Nanobody mutations against a DUF4189 domain-containing protein

The nanobody covers one face of a helix on this DUF4189 domain-containing protein, along with the loop and strand that follow. The helix mixes hydrophobic and acidic side chains, while the loop and strand are rich in lysine.

Target sequence: MKTGLLKSAFVCCMLATGLAGITPAFAQDYYGAIAYSPERGAWGWAKDYQSQDEAEDRAMEECEQRSDGTECRVATWFRNGCGSLASGPNGWGADWGNSDWEAATKAMERCSEHSKDCKVKEKICVQQ

Starting nanobody: EVQLVESGGGLVQAGGSLRLSCVASGIIVSNYLLAWYRQPPGNERDWVATIAGDSIGYADSVKGRFTVSRDNAKNTLYLQMNSLEPEDTATYYCWDYDNDIWGQGTLVTVSS

Structure prediction before any mutation:
Amino acid sequence: MKTGLLKSAFVCCMLATGLAGITPAFAQDYYGAIAYSPERGAWGWAKDYQSQDEAEDRAMEECEQRSDGTECRVATWFRNGCGSLASGPNGWGADWGNSDWEAATKAMERCSEHSKDCKVKEKICVQQ
Amino acid sequence: EVQLVESGGGLVQAGGSLRLSCVASGIIVSNYLLAWYRQPPGNERDWVATIAGDSIGYADSVKGRFTVSRDNAKNTLYLQMNSLEPEDTATYYCWDYDNDIWGQGTLVTVSS
């Protein structure tokens, strides 16, 4: 019964014509993020990642290290641009823009809606 | 060696105008994020305006009344204050984000 050794059969494979892989050439996207712990006043950031999720995960990891793992959240993320964080005694704000100066200005405006004495804490850009 | 020196404060009637100056040394004002802050007597310091390159932002309480600008030849930041209200009474400071340096301040008193 076990001597029923299967004869080799040549299987004619279909040609895989799925190599019409002319992928359109797109500019490479770069992602960054800033994470913030309001309770600890600690933040982390990431830049030049290929996806939003990777950038956010890295920024969260850095924030958690600096806050002893406490109450970090993604404050902003950005694609092919810049982000900024501003904070004051009673609140914070974050935003993004085409330059770190634009992002910082907008972050200040958001922070000032919630707190006095807001200051820019971080501004960062991805490669463009 | 970075210094910021404010001037132009004084007593002004409500509805009046005043221009503050912040003269910088040790930096070139066009290359830095600079800001105006104010501290009312007995109260917390608060943000007024930021200028960074071509980006300008204002606190809601001053939008439409205050204008920030700079003169690169004089290495000076300005705050033009129009339609002044008694609530604008404060010591006004300029601030350099990159160096975390404050000026000494200039007092503005707006009388009713």

At the outset, the binder's CDR2 and framework W47 lie along the target helix, from W101 to S112. Other framework residues meet the target loop at K116 to C118, and CDR3 faces the strand at K119, V120 and K123. Numbering is sequential along each chain and follows no antibody scheme.

Every structure and binding effect here is computed, not measured. All mutations are in the binder, and each mutant is compared with the reference, meaning the best design so far.

1. Y97D replaces a CDR3 tyrosine that rests against target V120 and K123. Computed binding goes up, and this mutant becomes the reference. D97 forms a salt bridge with K123, as does the neighbouring binder D98, while binder D100 loses its bridge to target K119. Pairing with the lysine's charge seems to be worth more than laying a ring against it.

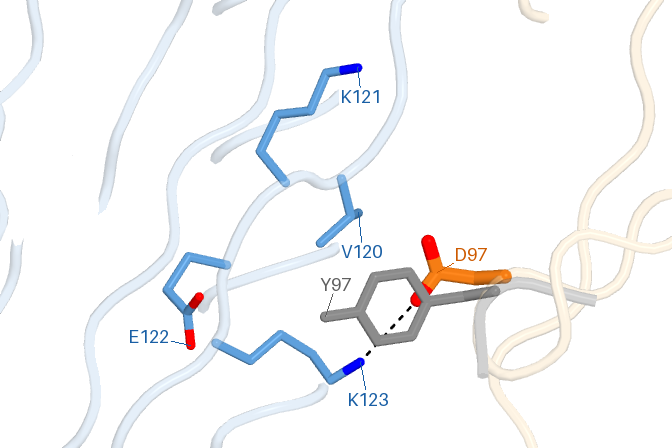
Y97D beside target V120 and K123, with the old side chain in gray, the new one in orange and target residues in blue. Throughout, dashed lines are the polar contacts of just the one model drawn; the discussion ignores those that don't recur across predictions.

2. G57N changes a CDR2 glycine that grazes target T105 and E109, and D97N neutralizes the partner of target K123. The pair is predicted to be very harmful. N57 hydrogen-bonds to T105 and E109, and N97 to the backbone of target V120, but the salt bridge at 97 is gone. Binder E44 and R45 also lose contacts with the target loop. The new hydrogen bonds apparently cannot cover these losses, though the blame cannot be assigned to either mutation.

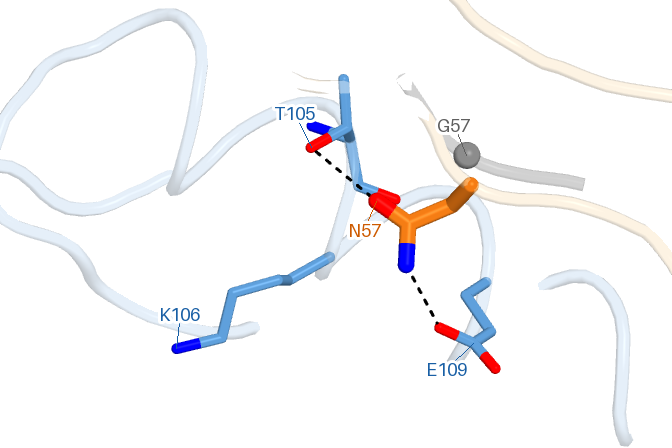
G57N with target T105, K106 and E109.

3. Y32R in CDR1 and A52Y in CDR2 both sit near target W101, which Y32 brushes and A52 lies against. Computed binding drops sharply. R32 has no steady contact, while Y52 still meets W101. Binder S55 gains contact with W101 but loses its hydrogen bond to the target E102 backbone, and the bridge from binder D98 to target K123 disappears. A tyrosine may be too bulky at 52, but the arginine could also be responsible.

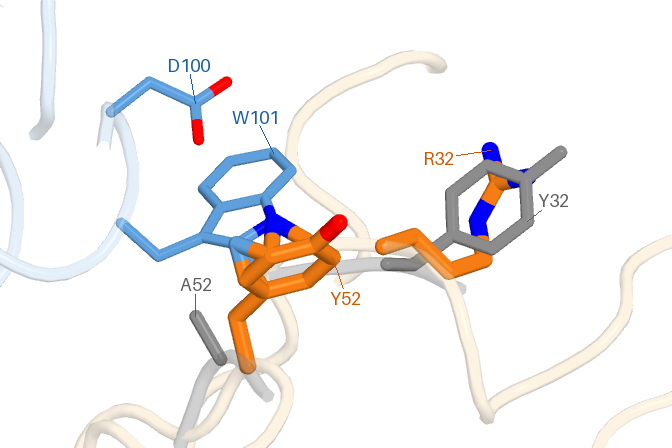
A52Y and Y32R near target D100 and W101.

4. S30D and L33F alter CDR1, where both original residues lightly touch target W101 and L33 also skims A104, V120 and K123. The combination is predicted to be harmless but no better, so the reference stays. D30 remains peripheral, and F33 settles against W101, A104 and V120. There seems to be room for a ring at 33, although the added contact brings no net gain in this pair.

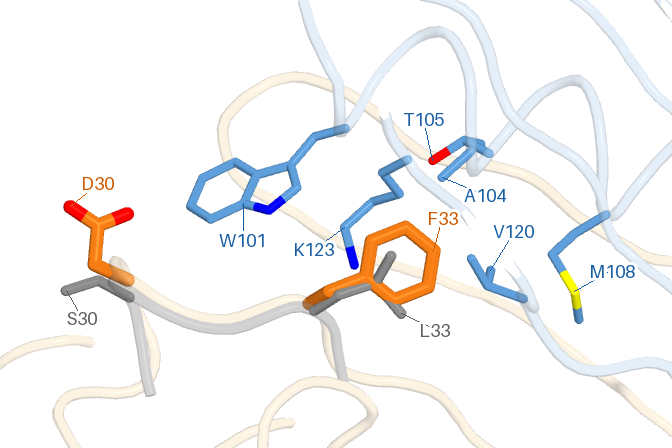
L33F and S30D with target residues including W101, A104 and V120.

5. D54G changes a CDR2 residue with no steady target contact, while D97W replaces the acid paired with target K123. Computed binding goes down a long way. G54 makes no steady contact either. W97 lies against target V120 and K123 and hydrogen-bonds to the V120 backbone, but neither it nor binder D98 forms a bridge to the lysine. Lost charge pairing is a plausible cause, and a more flexible CDR2 may contribute.

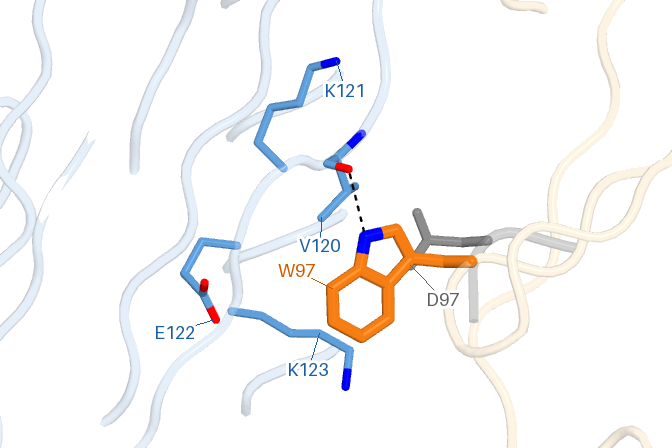
D97W beside target V120 through K123.

6. L33V shortens the leucine that skims target W101, A104, V120 and K123, and I56D puts an acid at a CDR2 position grazing T105 and E109. Together they are predicted to be severely harmful. The modelled complex has no reliable arrangement, so new contacts cannot be described. Repulsion between binder D56 and target E109, or poorer filling at 33, can only be guesses.

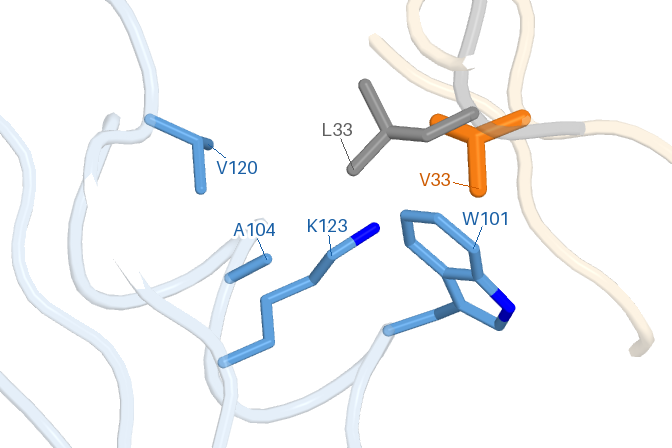
L33V with target W101, A104, V120 and K123.

7. D97S, on its own, swaps the aspartate bridging to target K123 for a small neutral residue. Computed binding goes down. S97 only brushes target V120, and the mutant suffers even though a like-charge approach between binder D60 and target E113 disappears. This is good evidence that the benefit at 97 involves the charge, beyond simply removing a bulky tyrosine.

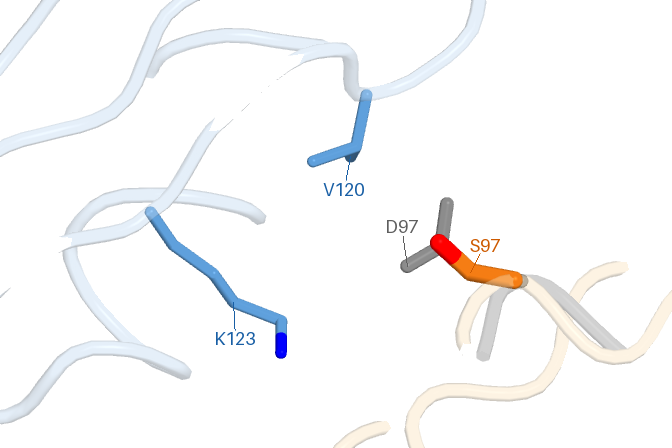
D97S near target V120 and K123.

8. I56T changes the isoleucine at the edge of target T105 and E109, and N99S changes a CDR3 residue with no lasting contact. The pair is predicted to be helpful, and both mutations enter the reference. T56 still only grazes the helix, and S99 has no steady partner. Elsewhere, binder S55 now rests on T105 and binder D100 regains its bridge to target K119, while D98 loses its bridge to target K123. The benefit looks indirect and cannot be credited to one mutation.

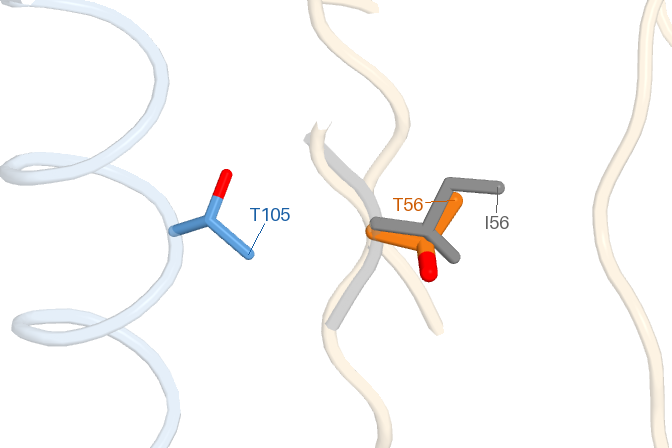
I56T next to target T105.

9. Y32H replaces the tyrosine brushing target W101, and T50I replaces a CDR2 threonine in slight contact with target T105 and M108. Computed binding rises, making this mutant the reference. H32 stays marginal, but I50 presses against T105, and binder L33 now sits against target V120. Better hydrophobic packing at 50 is the likelier explanation, though a contribution from H32 cannot be excluded.

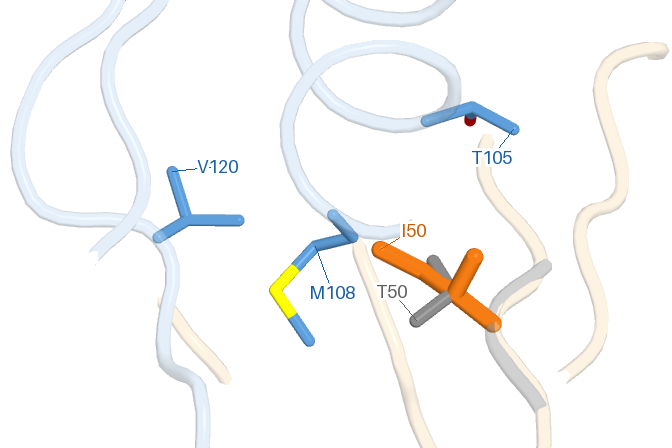
T50I with target T105, M108 and V120.

10. S30M changes the serine at the fringe of target W101, and Y58F takes the hydroxyl off a CDR2 residue whose backbone hydrogen-bonds to target E109. Computed binding is about the same, and neither is kept. M30 remains at the fringe, F58 preserves the bond, and binder L33 gains contact with W101. A main-chain bond needs no hydroxyl, which probably explains the tolerance at 58.

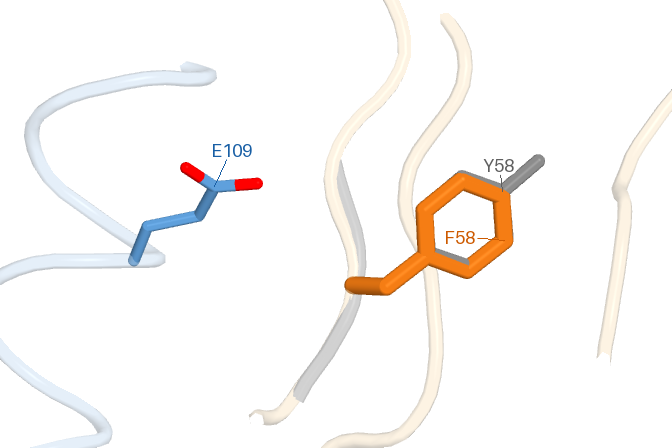
Y58F beside target E109.

11. G53Q and S55R enlarge two CDR2 residues, the glycine grazing target W101 and the serine resting on T105. This mutant is predicted to be harmful. Q53 hydrogen-bonds to W101, and R55 lies across W101, E102 and T105, forming a salt bridge with E102. However, binder framework K63 loses a salt bridge to target E109. The attractive local contacts do not explain the decline, which may reflect a shift in how the binder sits on the helix.

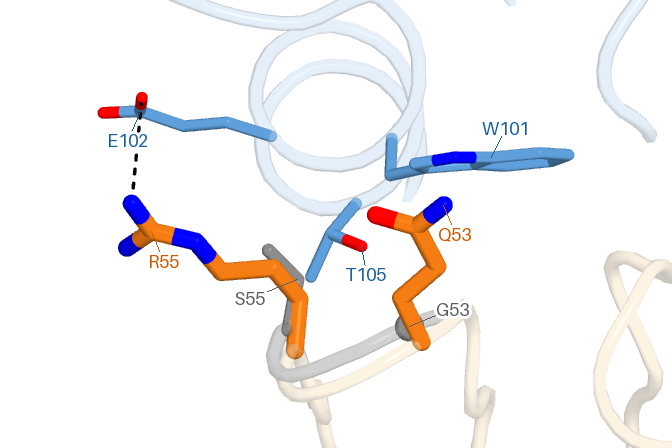
S55R and G53Q with target W101, E102 and T105.

12. A59T alters a CDR2 alanine that just reaches target S112. The mutation is predicted to be harmless, with no gain, so the reference is unchanged. T59 touches S112 just as lightly, suggesting that the position is too peripheral for a modest change to matter.

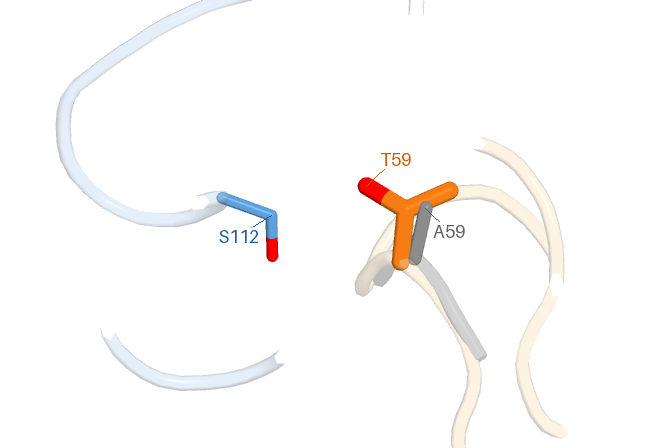
A59T near target S112.

13. N31S shortens a CDR1 residue that brushes target W101, and S55G removes the side chain lying on target T105. Computed binding falls steeply. S31 keeps its faint contact, G55 has no steady one, and the bridge from binder K63 to target E109 is lost. Glycine may both remove useful packing and loosen CDR2, although its effect is not separated from that of N31S.

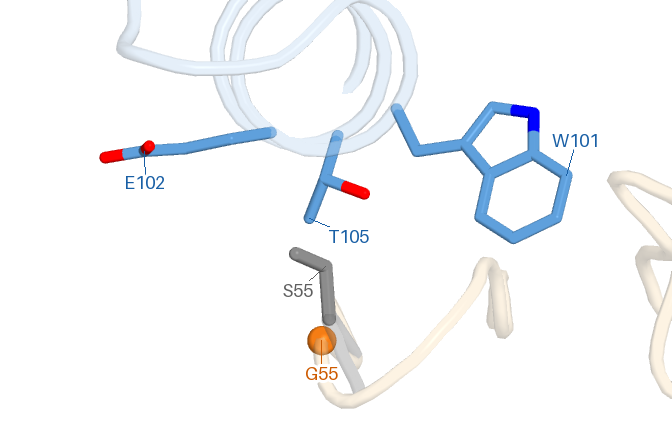
S55G with target W101, E102 and T105.

14. G53K adds a long, positive side chain where glycine grazes target W101, and T56A trims the threonine bordering T105 and E109. The prediction is that they are very harmful together. K53 lies against W101, A56 stays marginal, and binder Y37 gains contact with target K119, but binder K63 again loses E109. Position 53 may need glycine's small size or backbone freedom, or T56 may matter more than its contacts suggest.

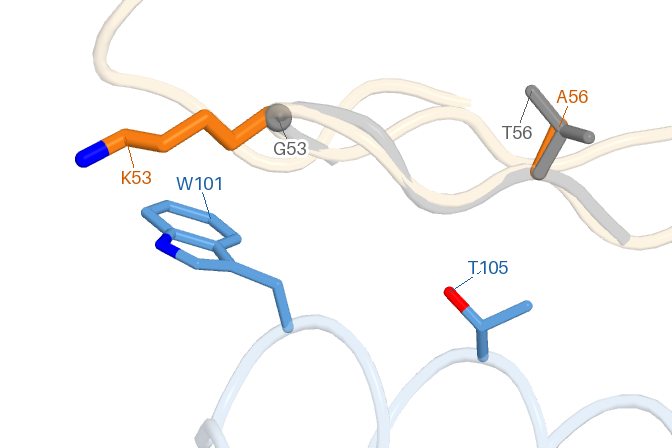
T56A and G53K near target W101 and T105.

15. I50T reverts the isoleucine on target T105, and D97R reverses the charge facing target K123. Computed binding goes down heavily, and the nanobody docks differently. T50 now touches target W101 and hydrogen-bonds to T105, while R97 lies on M108. Repulsion from the lysine, perhaps with weaker packing at 50, could account for the move.

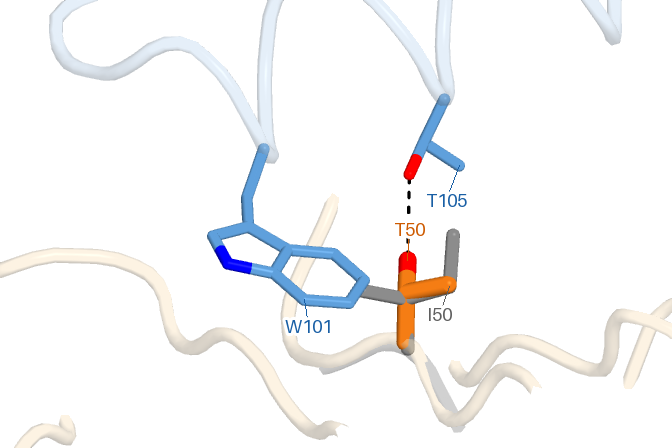
I50T with target W101 and T105, the old binder overlaid on the new pose.

16. L33I reshapes the leucine against target V120, and A52S adds a hydroxyl to the alanine against target W101. These small changes are predicted to be very harmful. I33 contacts W101 and K123 in place of V120, and S52 hydrogen-bonds to T105 and the W101 backbone. Binder D98 regains its bridge to K123, while binder K63 loses its bridge to target E109. Branching near the backbone may fit poorly at 33, consistent with the L33V mutant, or burying a hydroxyl at 52 may cost more than its bonds return.

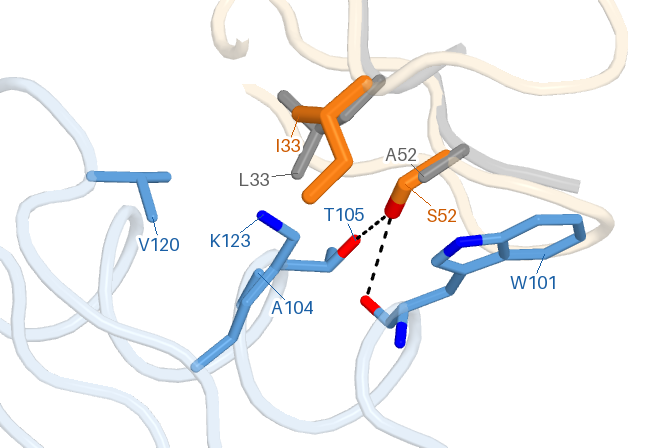
L33I and A52S with target residues including W101, T105, V120 and K123.

17. I50S shrinks the residue on target T105, and W95D replaces a CDR3 tryptophan lying against target K119. Computed binding is far lower, and the reference stands. S50 only skims T105 and M108, D95 forms a salt bridge with K119, and binder L33 loses its hold on target V120. The new charge pair apparently cannot make up for losing two large hydrophobic side chains at once.

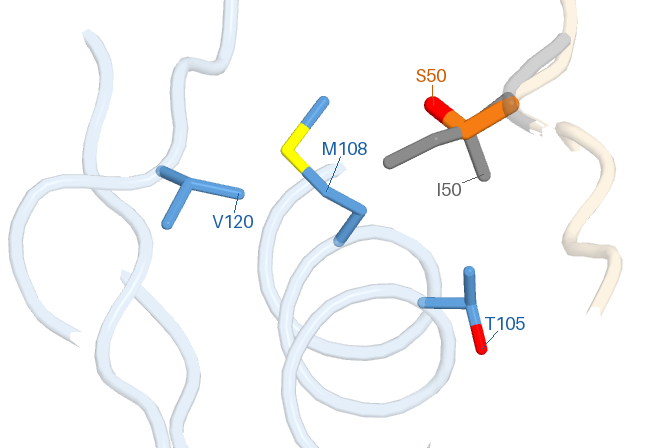
I50S with target T105, M108 and V120.

The best design overall is mutant 9, which carries Y32H, T50I, I56T, Y97D and N99S. Its predicted binding is far better than that of the starting nanobody, and its interface is modelled with confidence.

Final sequence: EVQLVESGGGLVQAGGSLRLSCVASGIIVSNHLLAWYRQPPGNERDWVAIIAGDSTGYADSVKGRFTVSRDNAKNTLYLQMNSLEPEDTATYYCWDDDSDIWGQGTLVTVSS

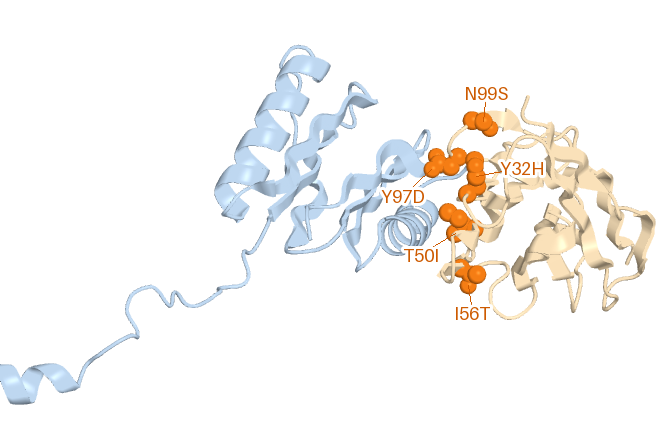
The whole final complex, with the target in pale blue, the binder in pale orange and side chains that differ from the start as orange spheres.

Against the target strand, the predictions favor an aspartate at binder position 97, paired with K123. This is the best-supported preference, since single mutations place it above both tyrosine and serine. Target K119 is covered by binder W95 and W102 and paired with binder D100. Framework Y37, E44, R45 and D46 hold the target loop, and W47 covers target M108, E109 and S112, although no mutant tests these framework residues.

Along the helix and the neighbouring strand, the favored design uses hydrophobic I50 on target T105 and L33 on V120, with phenylalanine apparently tolerated at 33. It keeps CDR2 compact, with A52 against target W101, S55 against T105, threonine at 56 and glycines at 53 and 57. Target E109 takes a backbone hydrogen bond from binder position 58 and a salt bridge from K63, whose loss repeatedly accompanies lower computed binding. Binder positions 30, 58 and 59 accept the substitutions tried.

The predictions argue against a neutral or positive residue at 97. More tentatively, because the evidence comes from paired mutations, they disfavor bulky residues at 52, 53 and 55, serine at 52, glycine at 55, valine or isoleucine at 33, an acid at 56, and small polar replacements for I50 and W95. Several mutants gain a hydrogen bond or salt bridge and still lose computed binding, so a new contact has to be weighed against what it disturbs elsewhere.